Nanobody variants against a Desulfurella DUF374 domain-containing protein

A tyrosine, held by two hydrogen bonds from the nanobody framework and packed against a CDR3 tryptophan, marked the binding site on the DUF374 domain-containing protein from Desulfurella. Around it, the target's helices presented a hydrophobic patch, a glutamate and several lysines.

Target sequence: MIPFVFYVFLRFYRLFLRIKIAQEYPIKSINTPIIYAFWHESILFLPFVYLGNNLNILISTHKDGKLASDVIRYFKMGTIGGSVNRNPKKAFLEMIRLIKTQGCDIGITPDGPKGPRRKAKLGVLELAYLSGYPIVPIAFEPSNAWRLNSWDKFVVPKPLSTLTFIYKEPIYVKSKEEITEKVIELENKLNNA

Starting nanobody: EVQVVESGGGLVQPGGSLRLSCAASGFSLGADDMVMGWYRQAPGNQHERVAIIIPGDITNYPDSVKGRFTISRDNAKNTGYLQMNSLKSEDTAVYYCAAWRIRNYGKEYWGQGTQVTVSS

Backbone model:
Amino acid sequence: MIPFVFYVFLRFYRLFLRIKIAQEYPIKSINTPIIYAFWHESILFLPFVYLGNNLNILISTHKDGKLASDVIRYFKMGTIGGSVNRNPKKAFLEMIRLIKTQGCDIGITPDGPKGPRRKAKLGVLELAYLSGYPIVPIAFEPSNAWRLNSWDKFVVPKPLSTLTFIYKEPIYVKSKEEITEKVIELENKLNNA
Amino acid sequence: EVQVVESGGGLVQPGGSLRLSCAASGFSLGADDMVMGWYRQAPGNQHERVAIIIPGDITNYPDSVKGRFTISRDNAKNTGYLQMNSLKSEDTAVYYCAAWRIRNYGKEYWGQGTQVTVSS
Repeated sequence: MIPFVFYVFLRFYRLFLRIKIAQEYPIKSINTPIIYAFWHESILFLPFVYLGNNLNILISTHKDGKLASDVIRYFKMGTIGGSVNRNPKKAFLEMIRLIKTQGCDIGITPDGPKGPRRKAKLGVLELAYLSGYPIVPIAFEPSNAWRLNSWDKFVVPKPLSTLTFIYKEPIYVKSKEEITEKVIELENKLNNA
Repeated sequence: EVQVVESGGGLVQPGGSLRLSCAASGFSLGADDMVMGWYRQAPGNQHERVAIIIPGDITNYPDSVKGRFTISRDNAKNTGYLQMNSLKSEDTAVYYCAAWRIRNYGKEYWGQGTQVTVSS
């Protein structure tokens, strides 16, 4: 009941927003599964801008994660249940399985679920290294928004504002050393720098 | 004590085959978080990954060797393998085995390498 009501609310609220999608790189030219990365602050309306057809999003199994998982399913997207504090290896292995054997895209918030805000953890880069598939960062620029008093300063766009989502150039991780070296590149692209 | 040791290199004609072995000691290649990979380095080049096997026996290969090379492991023998078929002169390199645990960045075990030479 509550997840469905929230889903209907998001679809209604969407009518009062101008959502723009920019591509700094032609995503259709990537013929492989894609690892999409985006800051935790930007996720409220992110499901409306996904350009593919088979996405699984990493979500915490904590109680707030169950609500998010149920809402995501109404967008016809899959979820991967995992807790950073309880079973991060299991969640990571499931992401590899999905992207390599089922050909689906993976969505991940590199700073989530507990932050720090806009600090990328290495798991997304390791996933790219092990799978051989690119990370496509999605930058986010709200024109006018409320920010919640939370670790991520979660963005709630104001009605009649513009949300711009920017698909950035892909990042490939070709060596183990690049897992740690390319964290700054990922953060810069996510910050639209 | 904790180490991997490569073997099986040698001289082979183009079109031939070799099977490299990677014997592990002091840890289990079959652990549920263990990754193993094969890498090669020709003179003047950086290390190139040619095969990787991750938990669940999921494998990955670059286009240069896909369809010709096969990575595997035998957990009972604690040994990994690289079967190399249809060898080409550009496959000539020192081949290295490496292993590490998922999410344990910067801690990996590398062998000393085994020479593979593909020449008429």

All structures and effects on binding came from computational prediction, and none was measured. Residues are numbered sequentially along each chain, not by an antibody scheme, and every mutation was made in the binder.

Step 1. Per the model, binding fell sharply from the starting level after Ile58Arg. This CDR2 isoleucine had rested against target Ile96, Arg97 and Lys100, and the variant could not be placed reliably. An arginine probably brought unwelcome positive charge to that basic edge.

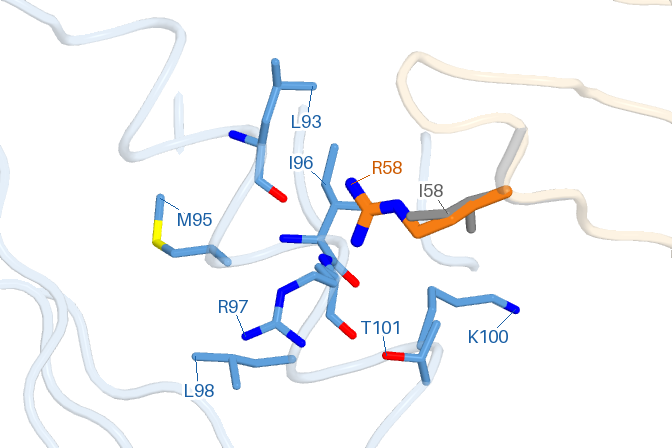
Ile58Arg overlaid on the earlier pose, with the old side chain gray, the new one orange and target residues, including Ile96, Arg97 and Lys100, blue. In every panel, a dashed line is a polar contact in that particular model; a bond that most other predictions lack is treated as absent in the text.

Step 2. Compared with the start, still the current lead, the binder carrying Ile102Tyr lost predicted affinity. The CDR3 isoleucine had touched target Phe92 and Leu93, and no dependable binding geometry emerged with tyrosine. A larger ring with a polar tip may have fitted this hydrophobic surface poorly.

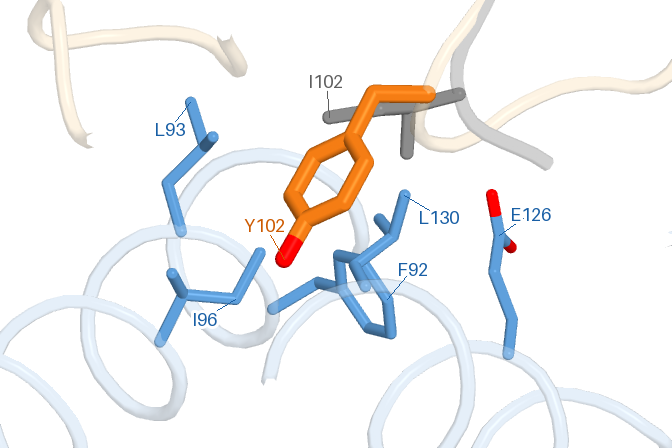
Ile102Tyr overlaid on the earlier pose, beside target Phe92 and Leu93.

Step 3. Introducing Ile58Leu and Arg103Leu together improved modelled binding. Residue 58 kept target Lys100 but exchanged Ile96 and Arg97 for Thr101. In CDR3, residue 103 retained its contacts with target Pro88 and Lys89 and its backbone hydrogen bond to Glu126, and now reached Phe92. Binder Trp100 gained a hydrogen bond to target Glu126, while binder Tyr105 left target Ile179. Leu103 plausibly added hydrophobic contact and relieved repulsion near the target lysine, but the credit could not be divided between the mutations. Both were carried forward.

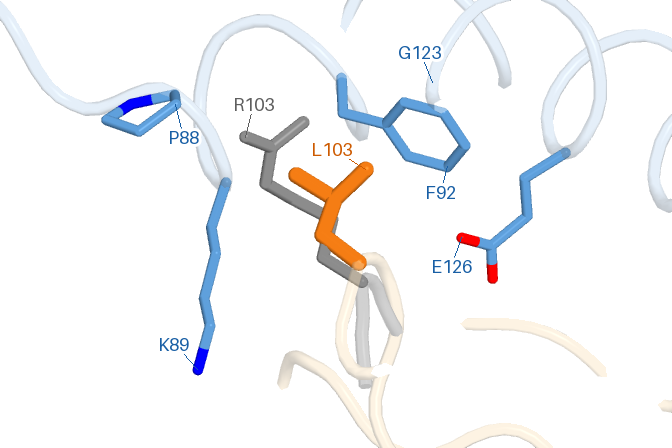
Arg103Leu with target Pro88, Lys89, Phe92 and Glu126.

Step 4. Carrying Tyr105Lys, the binder was about unchanged in computed binding. The CDR3 tyrosine had lain against target Leu122 and Glu126, hydrogen bonding to Glu126 and the Gly123 backbone, whereas lysine made no persistent contact. Those interactions apparently contributed little overall. The current lead kept its tyrosine.

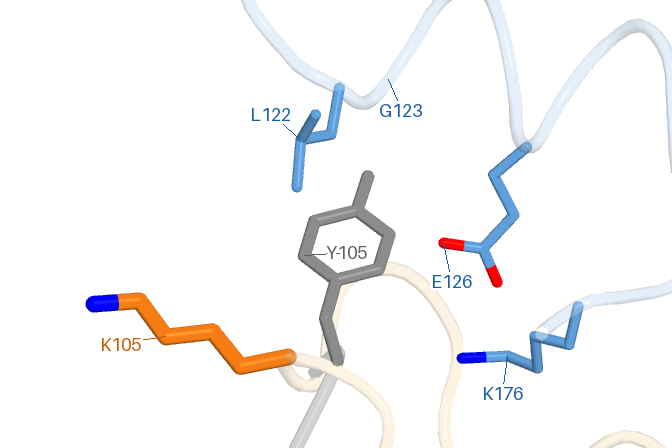
Tyr105Lys with target Leu122, Gly123 and Glu126.

Step 5. Glu108Asp strengthened predicted binding and entered the current lead. Either acid at this CDR3 position touched target Lys176 and formed a salt bridge with it, and binder Tyr105 now regained target Ile179. The shorter side chain may have held the charge pair with less flexibility, although the contacts alone did not establish this.

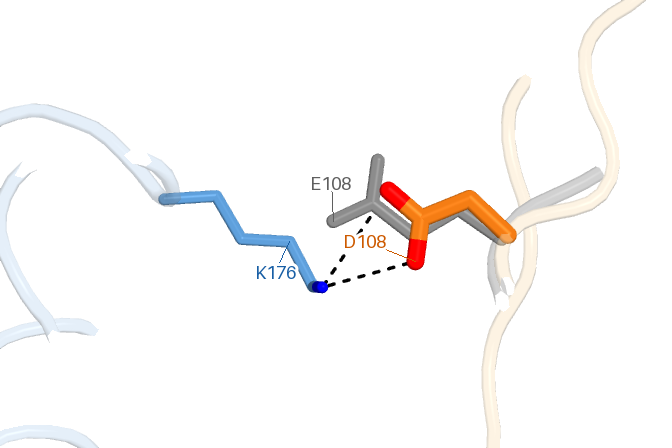
Glu108Asp with target Lys176.

Step 6. The complex bearing Leu103Gly and Tyr105Leu was predicted to be looser than that of the current lead. Glycine preserved the backbone hydrogen bond to target Glu126 but gave up Pro88, Lys89 and Phe92. Leu105 still met target Leu122, Glu126 and Ile179, replacing the tyrosine's hydrogen bonds with a backbone bond to target Lys176. This step alone could not apportion the loss, and neither mutation was kept.

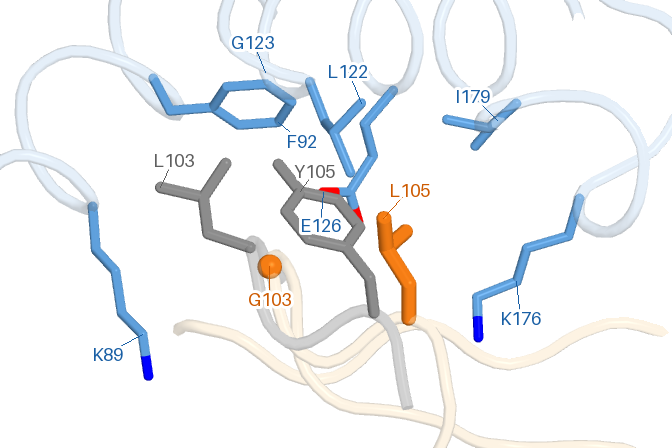
Leu103Gly and Tyr105Leu with target Lys89, Phe92, Leu122, Glu126 and Ile179.

Step 7. According to the model, Leu103Gly alone moved binding downward. The backbone bond to target Glu126 again survived while the side-chain packing vanished, and neighbouring binder Ile102 lost target Lys89 and Leu93. New contacts from binder Ile102 to target Leu130 and from binder Asn104 to target Lys176 did not compensate. Leucine, which was retained, probably both covered the hydrophobic patch and steadied the loop.

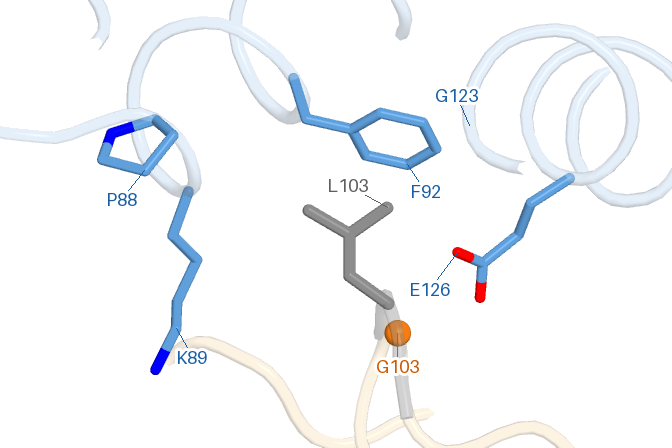
Leu103Gly with target Pro88, Lys89 and Phe92.

Step 8. Relative to the current lead, the binder carrying Asp108Tyr showed a loss of computed affinity. Tyrosine still lay against target Lys176 but could not form the salt bridge. Since both acids had made that bridge, negative charge appeared to be the useful property here, and aspartate stayed.

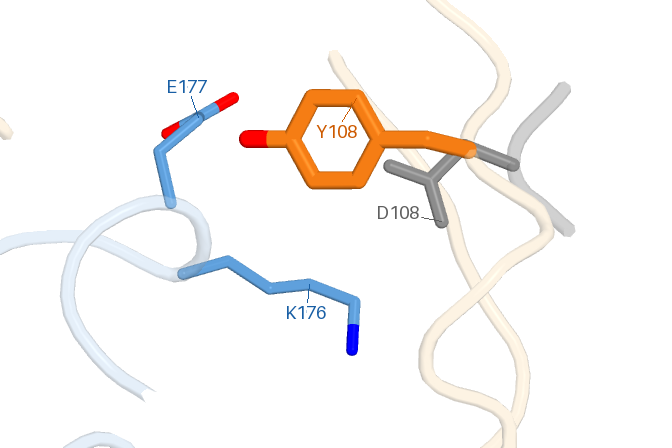
Asp108Tyr with target Lys176 and Glu177.

Step 9. Introducing Val35Trp produced a steep decline in predicted binding. The small CDR1 valine had sat against target Leu130, and the model found no trustworthy arrangement for the variant. The indole was probably too large for the space between the proteins, and it was rejected.

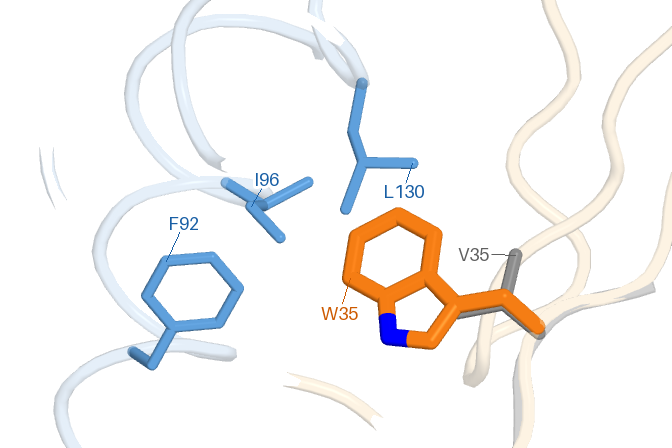
Val35Trp with target Phe92, Ile96 and Leu130.

Step 10. With Tyr105Leu alone, the binder was essentially unchanged in modelled binding, and the current lead stood. Leucine kept contact with target Glu126 and Ile179 but lost Leu122 and both hydrogen bonds, and binder Asp108 no longer packed against target Lys176. This second neutral result at position 105 pointed to glycine as the cause of the loss in step 6.

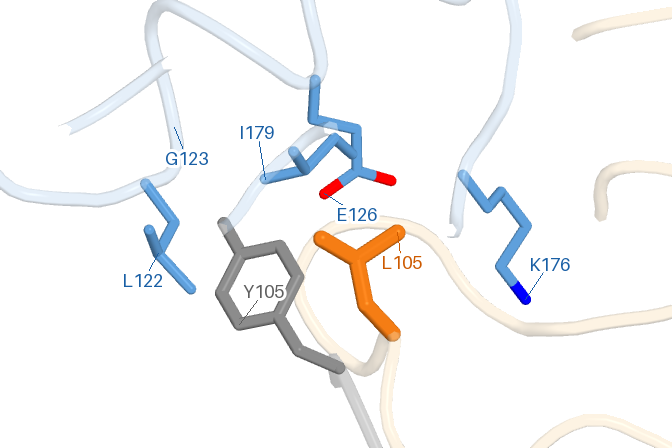
Tyr105Leu with target Leu122, Glu126 and Ile179.

Step 11. Ile102Phe combined with Leu103His severely impaired predicted binding and was discarded. The two aliphatic residues had together covered target Pro88, Lys89, Phe92 and Leu93, whereas the variant's position on the target was uncertain. Rigid rings may have matched this surface poorly, but neither mutation was tested alone.

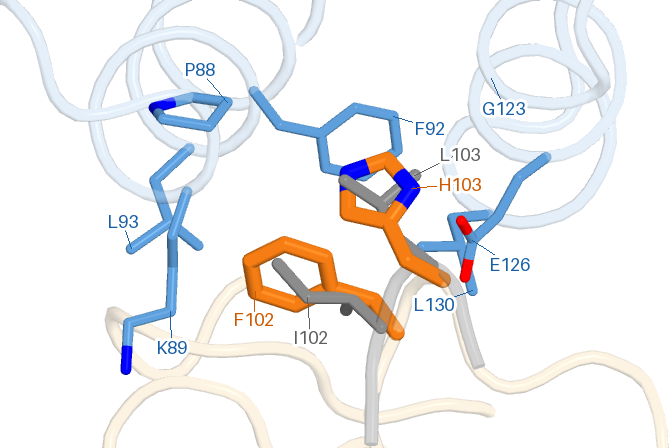
Ile102Phe and Leu103His with target Pro88, Lys89, Phe92 and Leu93.

Step 12. The complex bearing Pro55Leu was expected to be about as tight as that of the current lead. Both residues at this CDR2 position touched target Leu93, suggesting that either nonpolar side chain sufficed. A new salt bridge between binder Asp57 and target Arg97 brought no evident benefit, and proline remained.

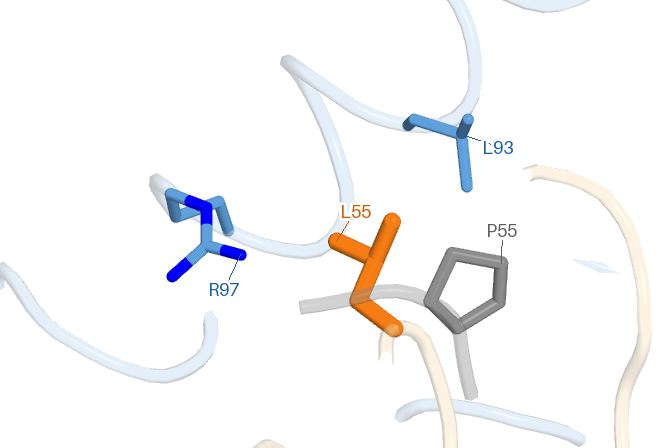
Pro55Leu with target Leu93 and Arg97.

Step 13. In the model, binding dropped far below the current lead after Val35Tyr. Tyrosine maintained the contact with target Leu130 and added a hydrogen bond to Glu126, while binder Tyr105 lost target Ile179. These modest changes did not explain so large a fall. Taken with the tryptophan result, it suggested crowding by aromatic side chains, and valine was kept.

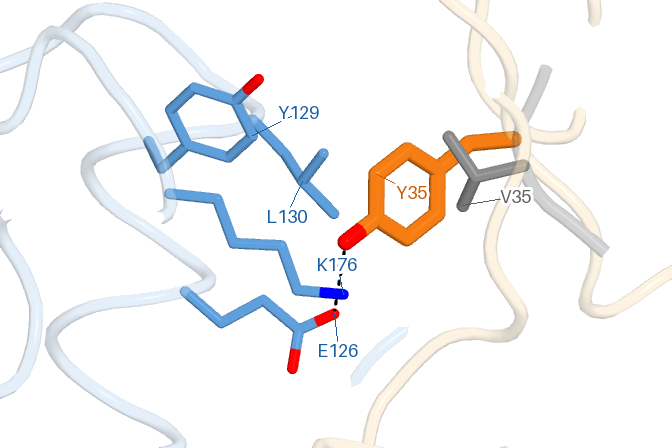
Val35Tyr with target Glu126, Tyr129 and Leu130.

Step 14. Against the current lead, the binder carrying Trp100Arg showed lower predicted affinity. The CDR3 tryptophan had packed against target Tyr129 and Lys176 and hydrogen bonded to Glu126. Arginine formed a salt bridge with that glutamate but lost the packing and placed its charge near target Lys176. Binder Asn60 also lost hydrogen bonds to target Lys100 and Leu130. The ion pair apparently could not repay these costs, and tryptophan stayed.

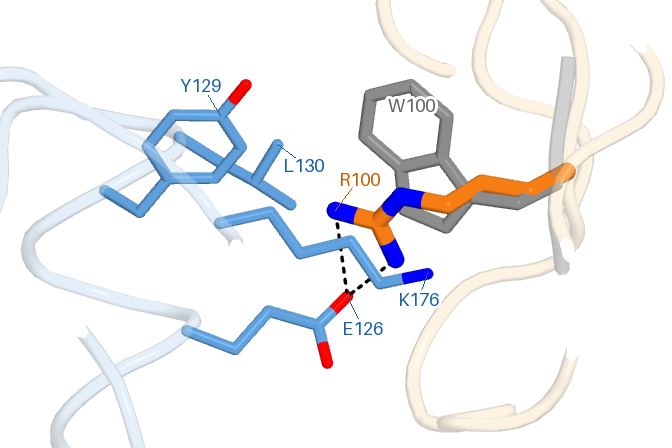
Trp100Arg with target Glu126, Tyr129 and Lys176.

Step 15. Introducing Gly106Lys gave an improvement in computed binding and a new current lead. The CDR3 glycine had made no lasting contact, and lysine only grazed target Thr180. Binder Tyr105 gained packing and a backbone hydrogen bond with target Lys176 while losing its bonds to Gly123 and Glu126, and binder Leu103 left target Lys89. Direct contacts did not account for the gain; replacing a flexible glycine may have favored a better loop conformation.

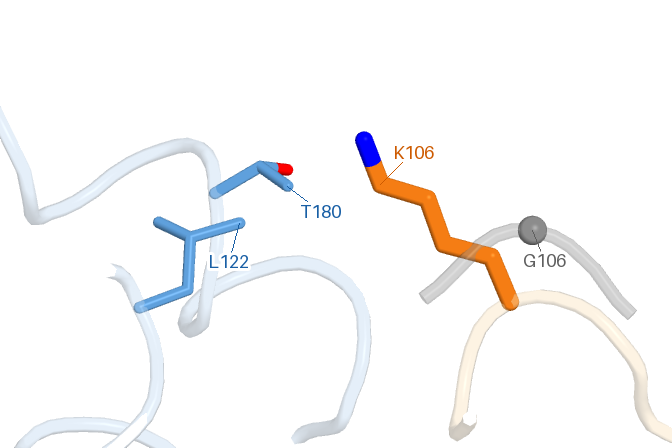
Gly106Lys with target Leu122 and Thr180.

Step 16. The complex bearing Leu103Trp was modelled as looser than that of the current lead, so leucine was retained. Tryptophan kept target Pro88, Phe92 and the backbone bond to Glu126, and added Lys89. Binder Leu58 gained target Ile96, while binder Tyr105 lost target Glu126. The contacts offered no clear cause, though the bulky ring may have strained the loop.

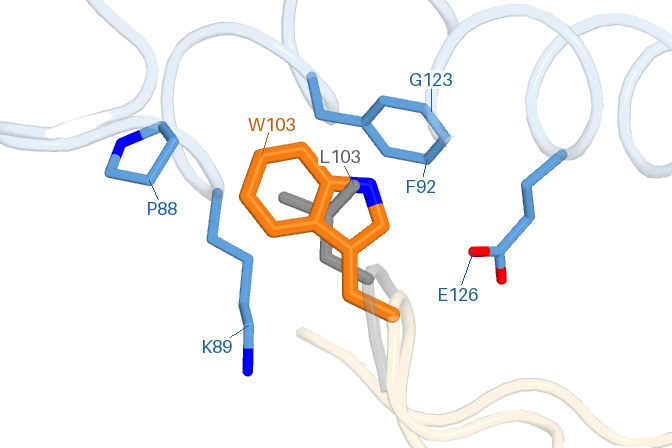
Leu103Trp with target Pro88, Lys89, Phe92 and Glu126.

The best design overall came from step 15 and carried Ile58Leu, Arg103Leu, Gly106Lys and Glu108Asp. It was predicted to bind far better than the start, with a confidently modelled interface.

Final nanobody: EVQVVESGGGLVQPGGSLRLSCAASGFSLGADDMVMGWYRQAPGNQHERVAIIIPGDLTNYPDSVKGRFTISRDNAKNTGYLQMNSLKSEDTAVYYCAAWRILNYKKDYWGQGTQVTVSS

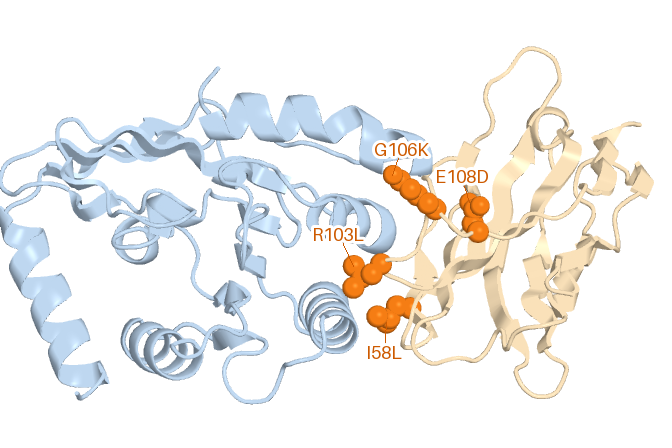
The final complex, with the target pale blue, the binder pale orange and side chains that differ from the start as orange spheres.

Overall, the predictions favored aliphatic side chains on the target's hydrophobic patch: binder Val35 against Leu130, Ile102 against Phe92 and Leu93, and Leu103 against Pro88 and Phe92. They also favored binder Trp100 against target Tyr129 and an acid at position 108, preferably aspartate, paired with target Lys176. Lysine was preferred to glycine at binder position 106, and leucine suited 58, although it was only tested in combination. Binder Asp33, Tyr39, Arg49, Ile54 and Asn60 supplied further contacts but were never varied, while positions 55 and 105 tolerated substitution. The predictions disfavored aromatic bulk at binder positions 35 and 102, glycine or tryptophan at 103, loss of the charge at 108, and arginine at 58 or 100, where it would face the target's own positive charges.